# Antibody Fv variants against a HicA family toxin

The target is a bacterial HicA family toxin from a type II toxin-antitoxin system.

Target sequence: MTSADRTLAKMRQNPRDWRIDDLKAVADRLGIDWDHSGTSHCVFRHPGASHLSVPAHRPILPIYIRRFLALVDAVTKGAS

Starting Fv (heavy chain H: and light chain L:, each numbered sequentially; target residues take no prefix): VH: QVQLVQSGAEVKKPGASVKVSCKASGYNFLDHDLHWVRQAPGQGLEWMGRIIPFLGLTKYAPRLQDRVTMTRDTSTSTVYMELSSLRSEDTAVYYCARAKKLGPAYWGQGTTVTVSS VL: DVVMTQSPLSLPVTLGQPASISCKSSQSLTDDDGFAFLNWFQQRPGQSPRRLIYWGSKLDSGVPDRFSGSGSGTDFTLKISRVEAEDVGVYYCMQVYGITSTFGQGTRLEIK

Structure prediction before any mutation:
């Protein structure tokens, strides 16, 4: 089990107490582009999936973790 | 610095298969997608597909979907593109390219594949 | 499949004059916040492609500022404010909006 797999499993189990850098690390691993230049939000994008804007301030609200996981699902399961 | 070094030129007969390699260095191989793009002599660029190296997950151009397979070996930081049932129109230079900002940003040197009788 | 159509296919230009290349897509390449899923590439004779523009309008690293990209929706433009001899080559647009990607046919830029 890789570090990114562990992180995703923990996010699904408990969407509390995550930082924007945790999302960025998972995004890098999955080829999900992110843009956090000069703003309070980080925007995540991947071809064929709807983009996601996340407020970067701690704490990241659980709703945004769930939305991030939905983006990950679209990227990883969209091949069907 | 990101480097993508591709395998050498290939000469094949119609009906054969070819497997081109692309060895990545200068970054964490498991991060960022890799694309394959080809160019027939005197023609434009044709996108063939992309791979997410961490998962081995692929998306292929519909025209090539039945003949192309992209794989990776994480232990050697290498991506492979295999094209089967070769035809003369598959004669081309084949490029790998690493994604950045939603597009192929760092390109390999290209691999010439010639398909002739 | 998203079809990408470039015009003109051949573009002779006098040194120092501007050049403009059009790229049209069969469907919108912008999302609801205006983000553009479009790249521009230059391929000089005998070389691998080089990305010039990403996100429709952002210059890639090391690209001279005489290059610019603009457009939204289905219509995109690459401009060169003053063509130099080193700009000879073929220019391609590429969409990265869909699950699969496509290139335009290319525009050959030549100095007359």
């Amino acid at each position: 089990m890789t570090s990114a797999d562990r992180t995703l499993a923990k996010m699904r189990q408990n969407p509390r107490d995550w930082r924007i850098d945790d999302l960025k690390a998972v995004a890098d691993r999955l080829g999900i582009d992110w843009d956090h230049s000069g703003t309070s939000h980080c925007v995540f994008r991947h071809p064929g999936a709807s983009h996601l804007s996340v407020p970067a301030h701690r704490p990241i609200l659980p709703i945004y973790i769930r939305r991030f996981l939905a983006l990950v699902d679209a990227v990883t399961k969209g091949a069907s | 610095q990101v480097q993508l070094v591709q395998s050498g030129a290939e000469v094949k007969k119609p009906g054969a298969s070819v497997k081109v390699s692309c060895k990545a260095s200068g970054y964490n191989f498991l991060d960022h997608d890799l694309h394959w793009v080809r160019q027939a002599p005197g023609q434009g660029l044709e996108w063939m597909g992309r791979i997410i190296p961490f998962l081995g997950l692929t998306k292929y151009a519909p025209r090539l979907q039945d003949r192309v397979t992209m794989t990776r070996d994480t232990s050697t930081s290498t991506v492979y593109m295999e094209l089967s049932s070769l035809r003369s129109e598959d004669t081309a230079v084949y490029y790998c390219a690493r994604a950045k900002k939603l597009g192929p940003a760092y390109w390999g040197q290209g691999t010439t594949v010639t398909v002739s009788s | 499949d998203v079809v990408m159509t470039q015009s003109p296919l051949s573009l002779p230009v006098t040194l120092g004059q501007p050049a403009s290349i059009s790229c049209k897509s069969s469907q919108s390449l912008t999302d609801d916040d205006g983000f553009a899923f479009l790249n521009w590439f230059q391929q000089r004779p005998g070389q691998s492609p080089r990305r010039l523009i990403y996100w429709g309008s952002k210059l890639d690293s090391g690209v001279p500022d005489r290059f610019s990209g603009s457009g939204s929706g289905t219509d995109f433009t690459l401009k060169i404010s003053r063509v130099e001899a080193e700009d000879v080559g073929v220019y391609y647009c590429m969409q990265v909006y869909g699950i699969t990607s496509t290139f335009g046919q290319g525009t050959r830029l030549e100095i007359k």

All structures and binding effects described here come from computational prediction, and none has been measured.

1. H:Leu102 to Gly, in CDR-H3, decreases predicted affinity. The leucine lies against Asp33, Arg45 and Pro47 of the target. The mutant cannot be placed reliably, but glycine presumably gives up that nonpolar contact and loosens the loop. The starting design remains the current lead.

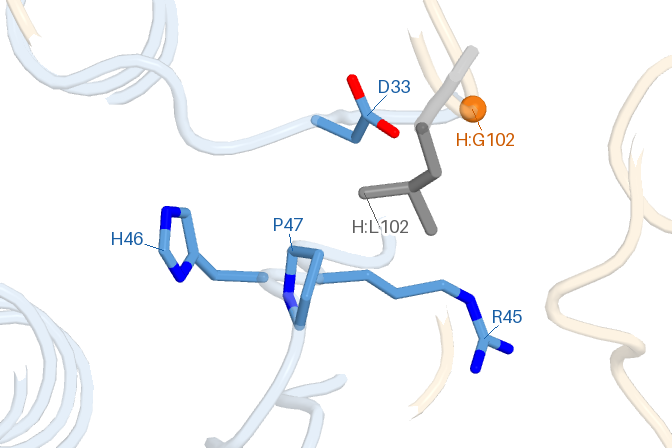
H:Leu102 to Gly, with the old side chain in gray, the new residue in orange, and target Asp33, Arg45, His46 and Pro47 in blue. Dashes in these pictures mark polar contacts in a single prediction; the discussion ignores those that don't recur across predictions.

2. With H:Asp31 to Pro in CDR-H1 and L:Phe37 to Tyr in CDR-L1, predicted affinity decreases. The tyrosine adds a hydrogen bond to Arg45, and the proline a backbone bond to Gly31. However, the aspartate's salt bridge to Arg29 disappears, along with the H:Leu30 contact with Arg29 and the H:His32 backbone bond to Asp28. Proline may distort the loop, though the edits are not separated.

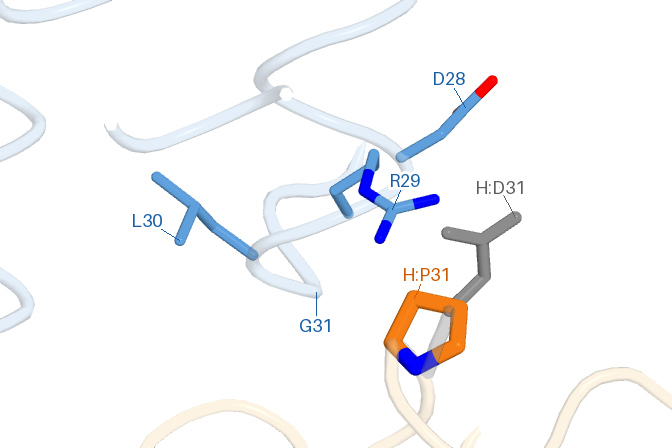
H:Asp31 to Pro beside target Asp28, Arg29, Leu30 and Gly31.

3. Pairing H:Phe54 to Leu with H:Lys59 to Tyr, both in CDR-H2, decreases predicted affinity sharply. In the current lead, the phenylalanine spans Thr2, Asp5, Arg29 and Leu30, while the lysine bonds to the Gly78 backbone and rests on Ala79. Leucine may cover less surface than the ring, but the mutant's geometry is uncertain and either edit could be responsible.

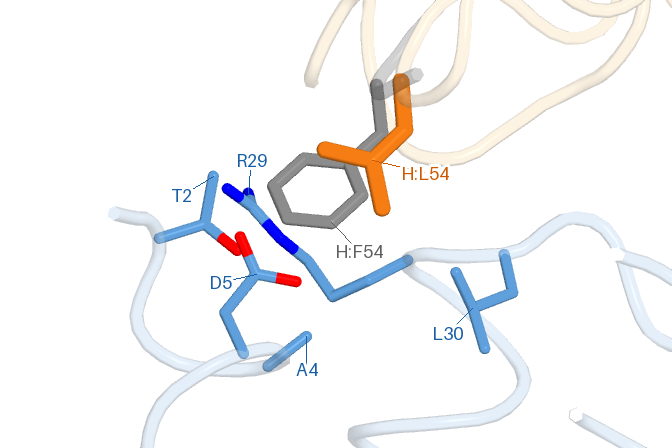
H:Phe54 to Leu with target Thr2, Ala4, Asp5, Arg29 and Leu30.

4. H:Lys101 to His, in CDR-H3, brings a decrease in predicted affinity. The lysine only grazes Asp33 and Trp34, and the histidine has no dependable modelled position, so the contacts leave the loss unexplained.

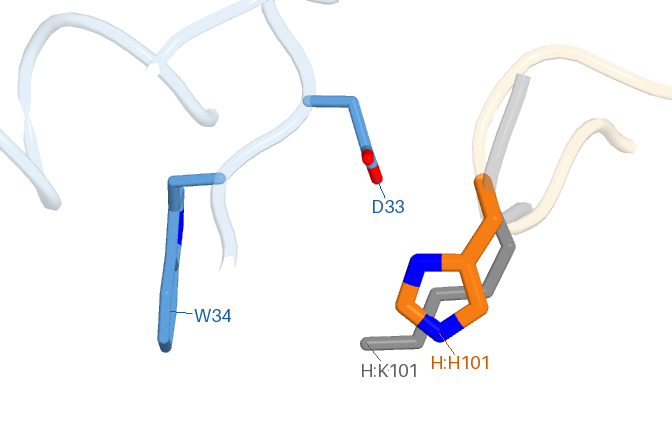
H:Lys101 to His near target Asp33 and Trp34.

5. H:Asp31 to Asn, together with L:Phe35 to Leu in CDR-L1, leaves predicted affinity about the same. A hydrogen bond replaces the salt bridge to Arg29, and leucine keeps the contact with Arg45. A new salt bridge from H:Lys101 to Asp33 may offset contacts lost by H:His32 and H:Phe54. Neither edit is kept.

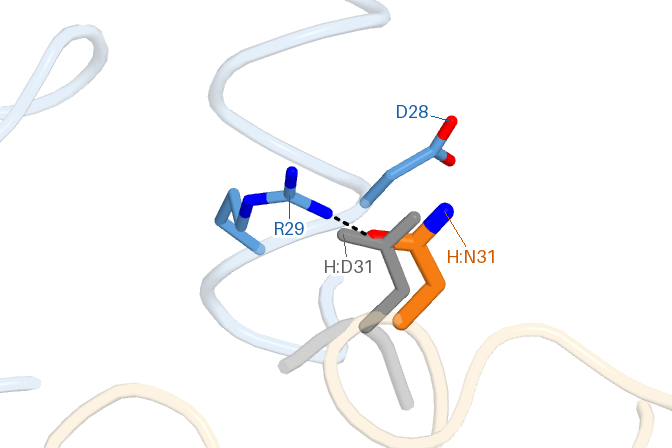
H:Asp31 to Asn beside target Asp28 and Arg29.

6. On changing H:Asp33 to His in CDR-H1, predicted affinity decreases greatly. The aspartate hydrogen-bonds to His46. No trustworthy arrangement emerges for the mutant, but a bulkier, mostly neutral ring is probably a poor substitute for a carboxylate as this histidine's partner.

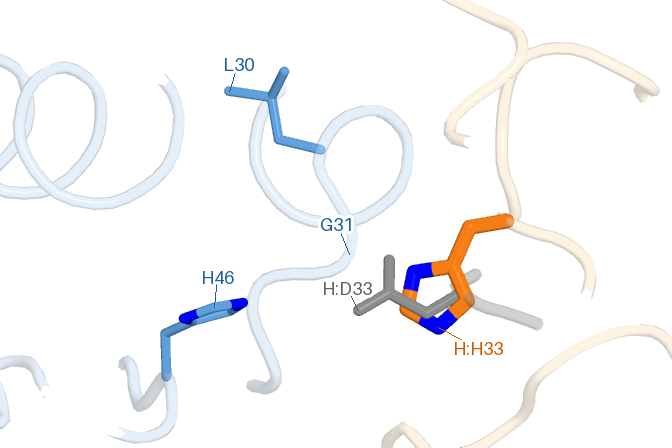
H:Asp33 to His with target Leu30, Gly31 and His46.

7. L:Asp33 to Leu, in CDR-L1, causes a large decrease in predicted affinity. This aspartate forms a salt bridge with Arg45 and a hydrogen bond with His51. Where the leucine sits is unclear, but its side chain can make neither bond, which likely accounts for the loss.

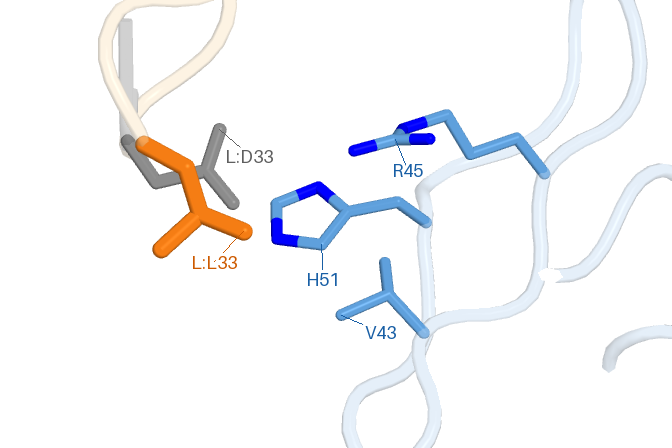
L:Asp33 to Leu with target Val43, Arg45 and His51.

8. H:Asp33 to Glu increases predicted affinity. Glutamate keeps the hydrogen bond to His46 and, being one methylene longer, also reaches Gly31. Elsewhere, L:Trp55 gains a hydrogen bond to Asp33, while L:Phe37 largely loses touch with Arg45. Taken with mutant 6, this suggests that the site suits an acid with extra reach. The mutant becomes the current lead.

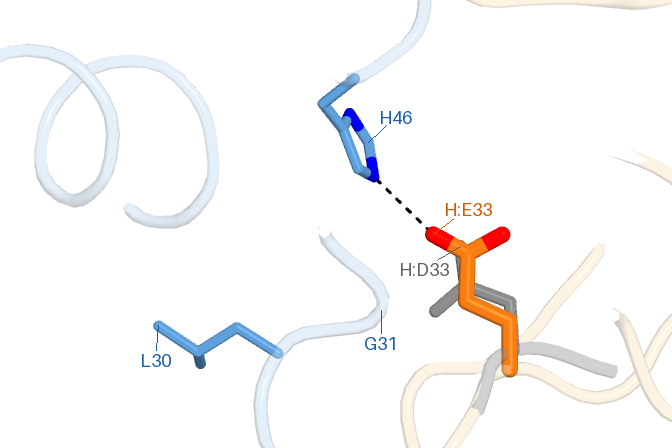
H:Asp33 to Glu with target Leu30, Gly31 and His46.

9. With L:Gly98 to Thr in CDR-L3, predicted affinity increases. Both residues make only marginal contact with Pro47, so the interface offers no clear reason. Threonine might steady the loop by restricting its backbone. The edit joins the current lead.

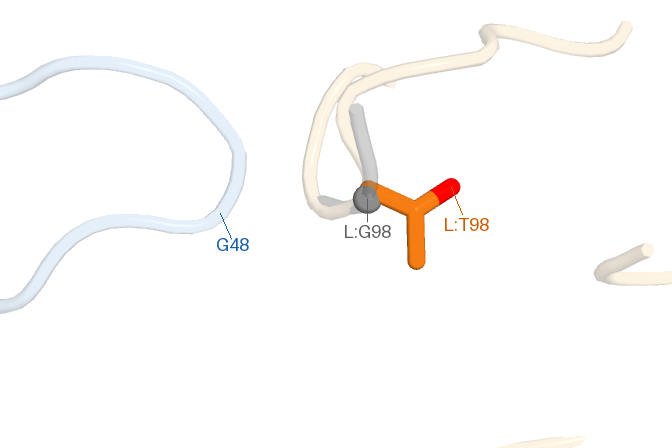
L:Gly98 to Thr near target Gly48.

10. Combining H:Leu34 to Ile in CDR-H1 with L:Phe37 to Tyr increases predicted affinity, and both edits are carried forward. Where phenylalanine only brushes Arg45, tyrosine lies against it and adds a hydrogen bond, although L:Asp33 loses a contact with His51. Neither residue at H:34 touches the target consistently. The new hydroxyl is a plausible cause, but an indirect contribution from isoleucine is possible, and the same tyrosine is not enough to improve mutant 2.

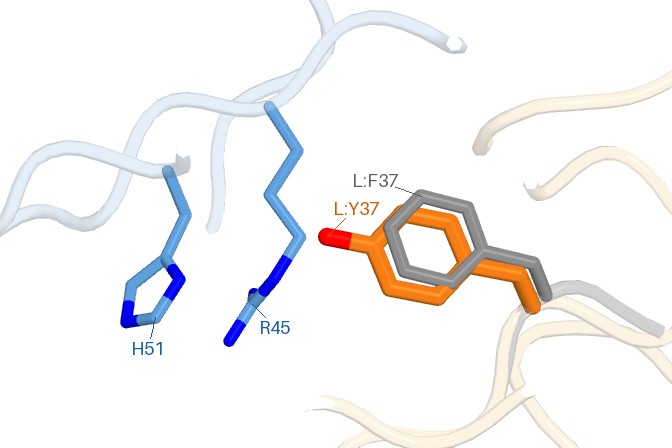
L:Phe37 to Tyr beside target Arg45 and His51.

11. L:Asp32 to Glu, in CDR-L1, has essentially no effect on predicted affinity. Either acid sits at the fringe of His51, and the longer one finds no new partner. The current lead stands.

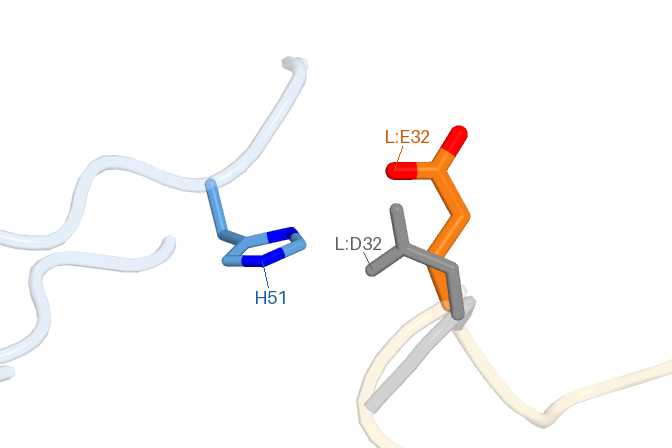
L:Asp32 to Glu near target His51.

12. After the edit H:Lys101 to Gly, predicted affinity holds about level. A backbone hydrogen bond to Asp33 replaces the lysine's faint contact, while H:Phe54 loses Ala4 and H:Leu57 loses Ala79. The lysine side chain appears dispensable, but the edit is not adopted.

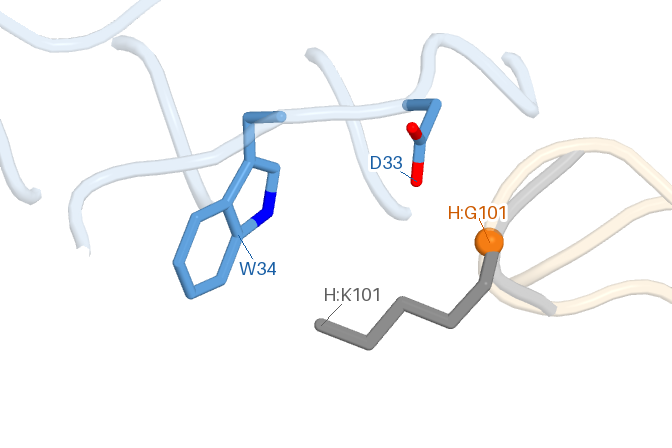
H:Lys101 to Gly near target Asp33 and Trp34.

13. H:Asp31 to Asn plus H:Lys101 to Ala decreases predicted affinity. Asparagine again trades the Arg29 salt bridge for a hydrogen bond, and alanine merely skims Asp33, without the backbone bond that glycine makes. Among other shifts, L:Asp31 loses its hydrogen bond to His51. Since mutant 5 tolerates the asparagine, the alanine or the combination is the likelier cause.

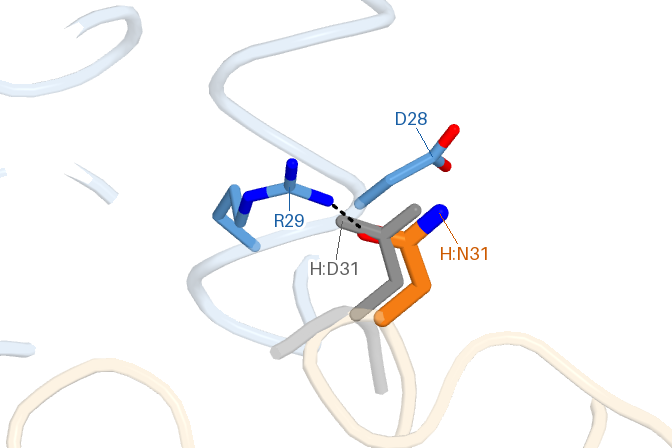
H:Asp31 to Asn with target Asp28 and Arg29.

14. When H:Asp31 to Asn comes with L:Val96 to Thr in CDR-L3, predicted affinity is roughly unchanged. Asparagine hydrogen-bonds to Arg29, and threonine, like valine, hardly reaches Pro47. At Asp33, the H:Lys101 backbone gains a bond as L:Trp55 loses its contacts. Removing the negative charge next to Asp28 may partly repay the lost salt bridge. Neither edit is retained.

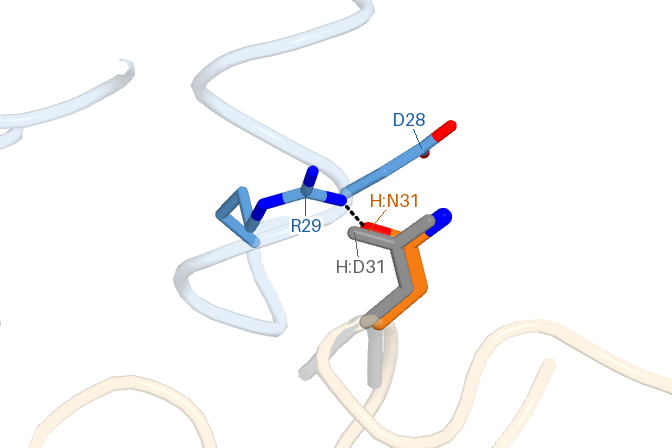
H:Asp31 to Asn next to target Asp28 and Arg29.

15. H:Lys101 to Tyr decreases predicted affinity steeply. The tyrosine's backbone bonds to Asp33, but L:Trp55 loses its hold on that residue and L:Asp31 its hydrogen bond to His51. Mutant 14 tolerates the first loss, whereas the second also accompanies the decrease in mutant 13. Given the histidine result as well, a ring here may disturb how the light chain sits.

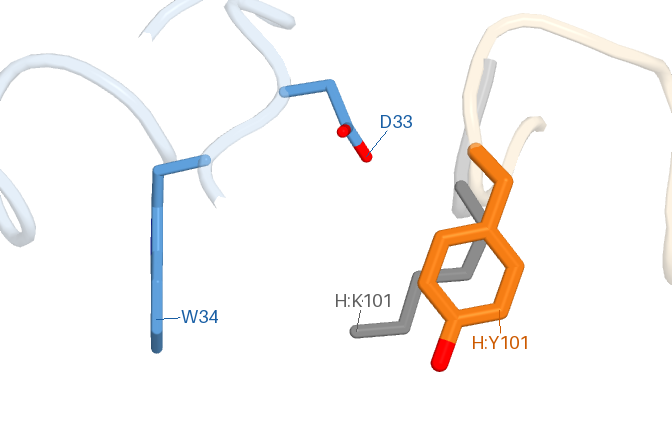
H:Lys101 to Tyr near target Asp33 and Trp34.

16. With H:Thr58 to Leu in CDR-H2, predicted affinity stays much the same. Threonine has only a glancing contact with Ala79 and leucine has no lasting one, so little seems to be at stake, even though H:Leu55 slips off Leu30. The current lead keeps threonine.

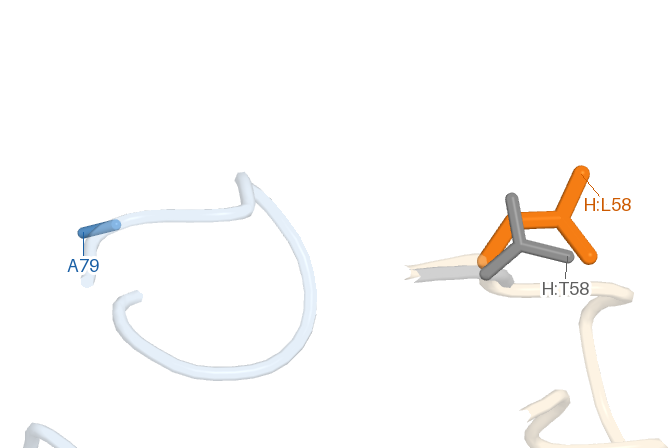
H:Thr58 to Leu near target Ala79.

17. H:Lys59 to Val makes no appreciable difference to predicted affinity. Valine still rests on Ala79 but gives up the hydrogen bond to the Gly78 backbone. A new bond from H:Arg50 to His46 and a contact between L:Ile99 and Gly78 may compensate. The edit is not carried forward.

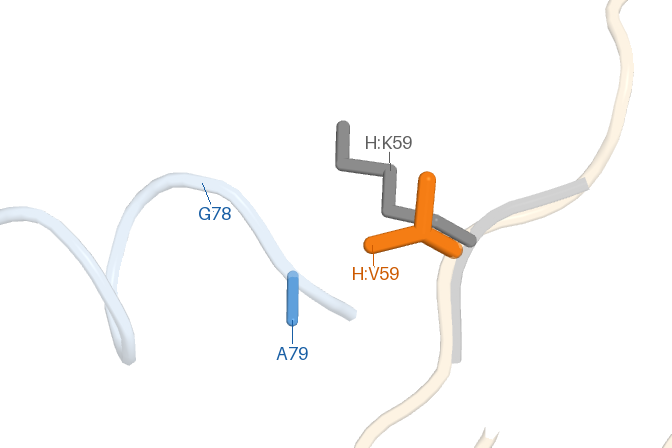
H:Lys59 to Val beside target Gly78 and Ala79.

The best design overall is mutant 10, which carries H:Asp33 to Glu, H:Leu34 to Ile, L:Phe37 to Tyr and L:Gly98 to Thr. Its predicted affinity is far above that of the start, and its interface is modelled with confidence.

Final Fv: VH: QVQLVQSGAEVKKPGASVKVSCKASGYNFLDHEIHWVRQAPGQGLEWMGRIIPFLGLTKYAPRLQDRVTMTRDTSTSTVYMELSSLRSEDTAVYYCARAKKLGPAYWGQGTTVTVSS VL: DVVMTQSPLSLPVTLGQPASISCKSSQSLTDDDGFAYLNWFQQRPGQSPRRLIYWGSKLDSGVPDRFSGSGSGTDFTLKISRVEAEDVGVYYCMQVYTITSTFGQGTRLEIK

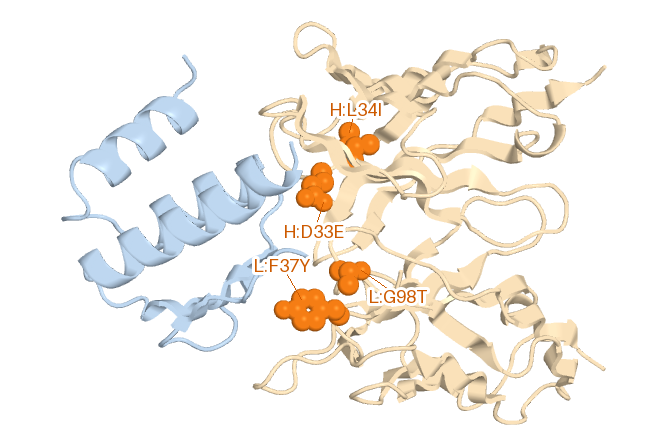
The final complex, with the target in pale blue, the binder in pale orange and the side chains that differ from the start as orange spheres.

Against this target, the predictions favor surrounding Arg45 with acids and hydrophobic surfaces. L:Asp31 and L:Asp33 supply salt bridges, L:Tyr37 a hydrogen bond and L:Phe35 nonpolar contact, with L:Asp31 also bonding to His51. Nearby, His46 prefers an acid at H:33, glutamate over aspartate, and H:102 is better served by a leucine spanning Asp33, Arg45 and Pro47 than by glycine. L:Trp55 covers Asp33 and Asp35, the L:Tyr97 backbone bonds to Gly48, and threonine is favored over glycine at L:98.

On the target's helices, hydrophobic H:Ile52, H:Phe54 and H:Leu55 gather around Leu30, H:Leu57 meets Thr76 and Ala79, and H:Asp31 pairs with Arg29, where asparagine can serve in some combinations. Positions L:32, H:58 and H:59 each tolerate the substitution tried alone there.

The predictions disfavor replacing the acid at H:33 with histidine or that at L:33 with leucine, removing the side chain at H:102, and placing a ring at H:101. Proline at H:31, alanine at H:101, leucine at H:54 and tyrosine at H:59 also call for caution, although each is seen only alongside a second edit.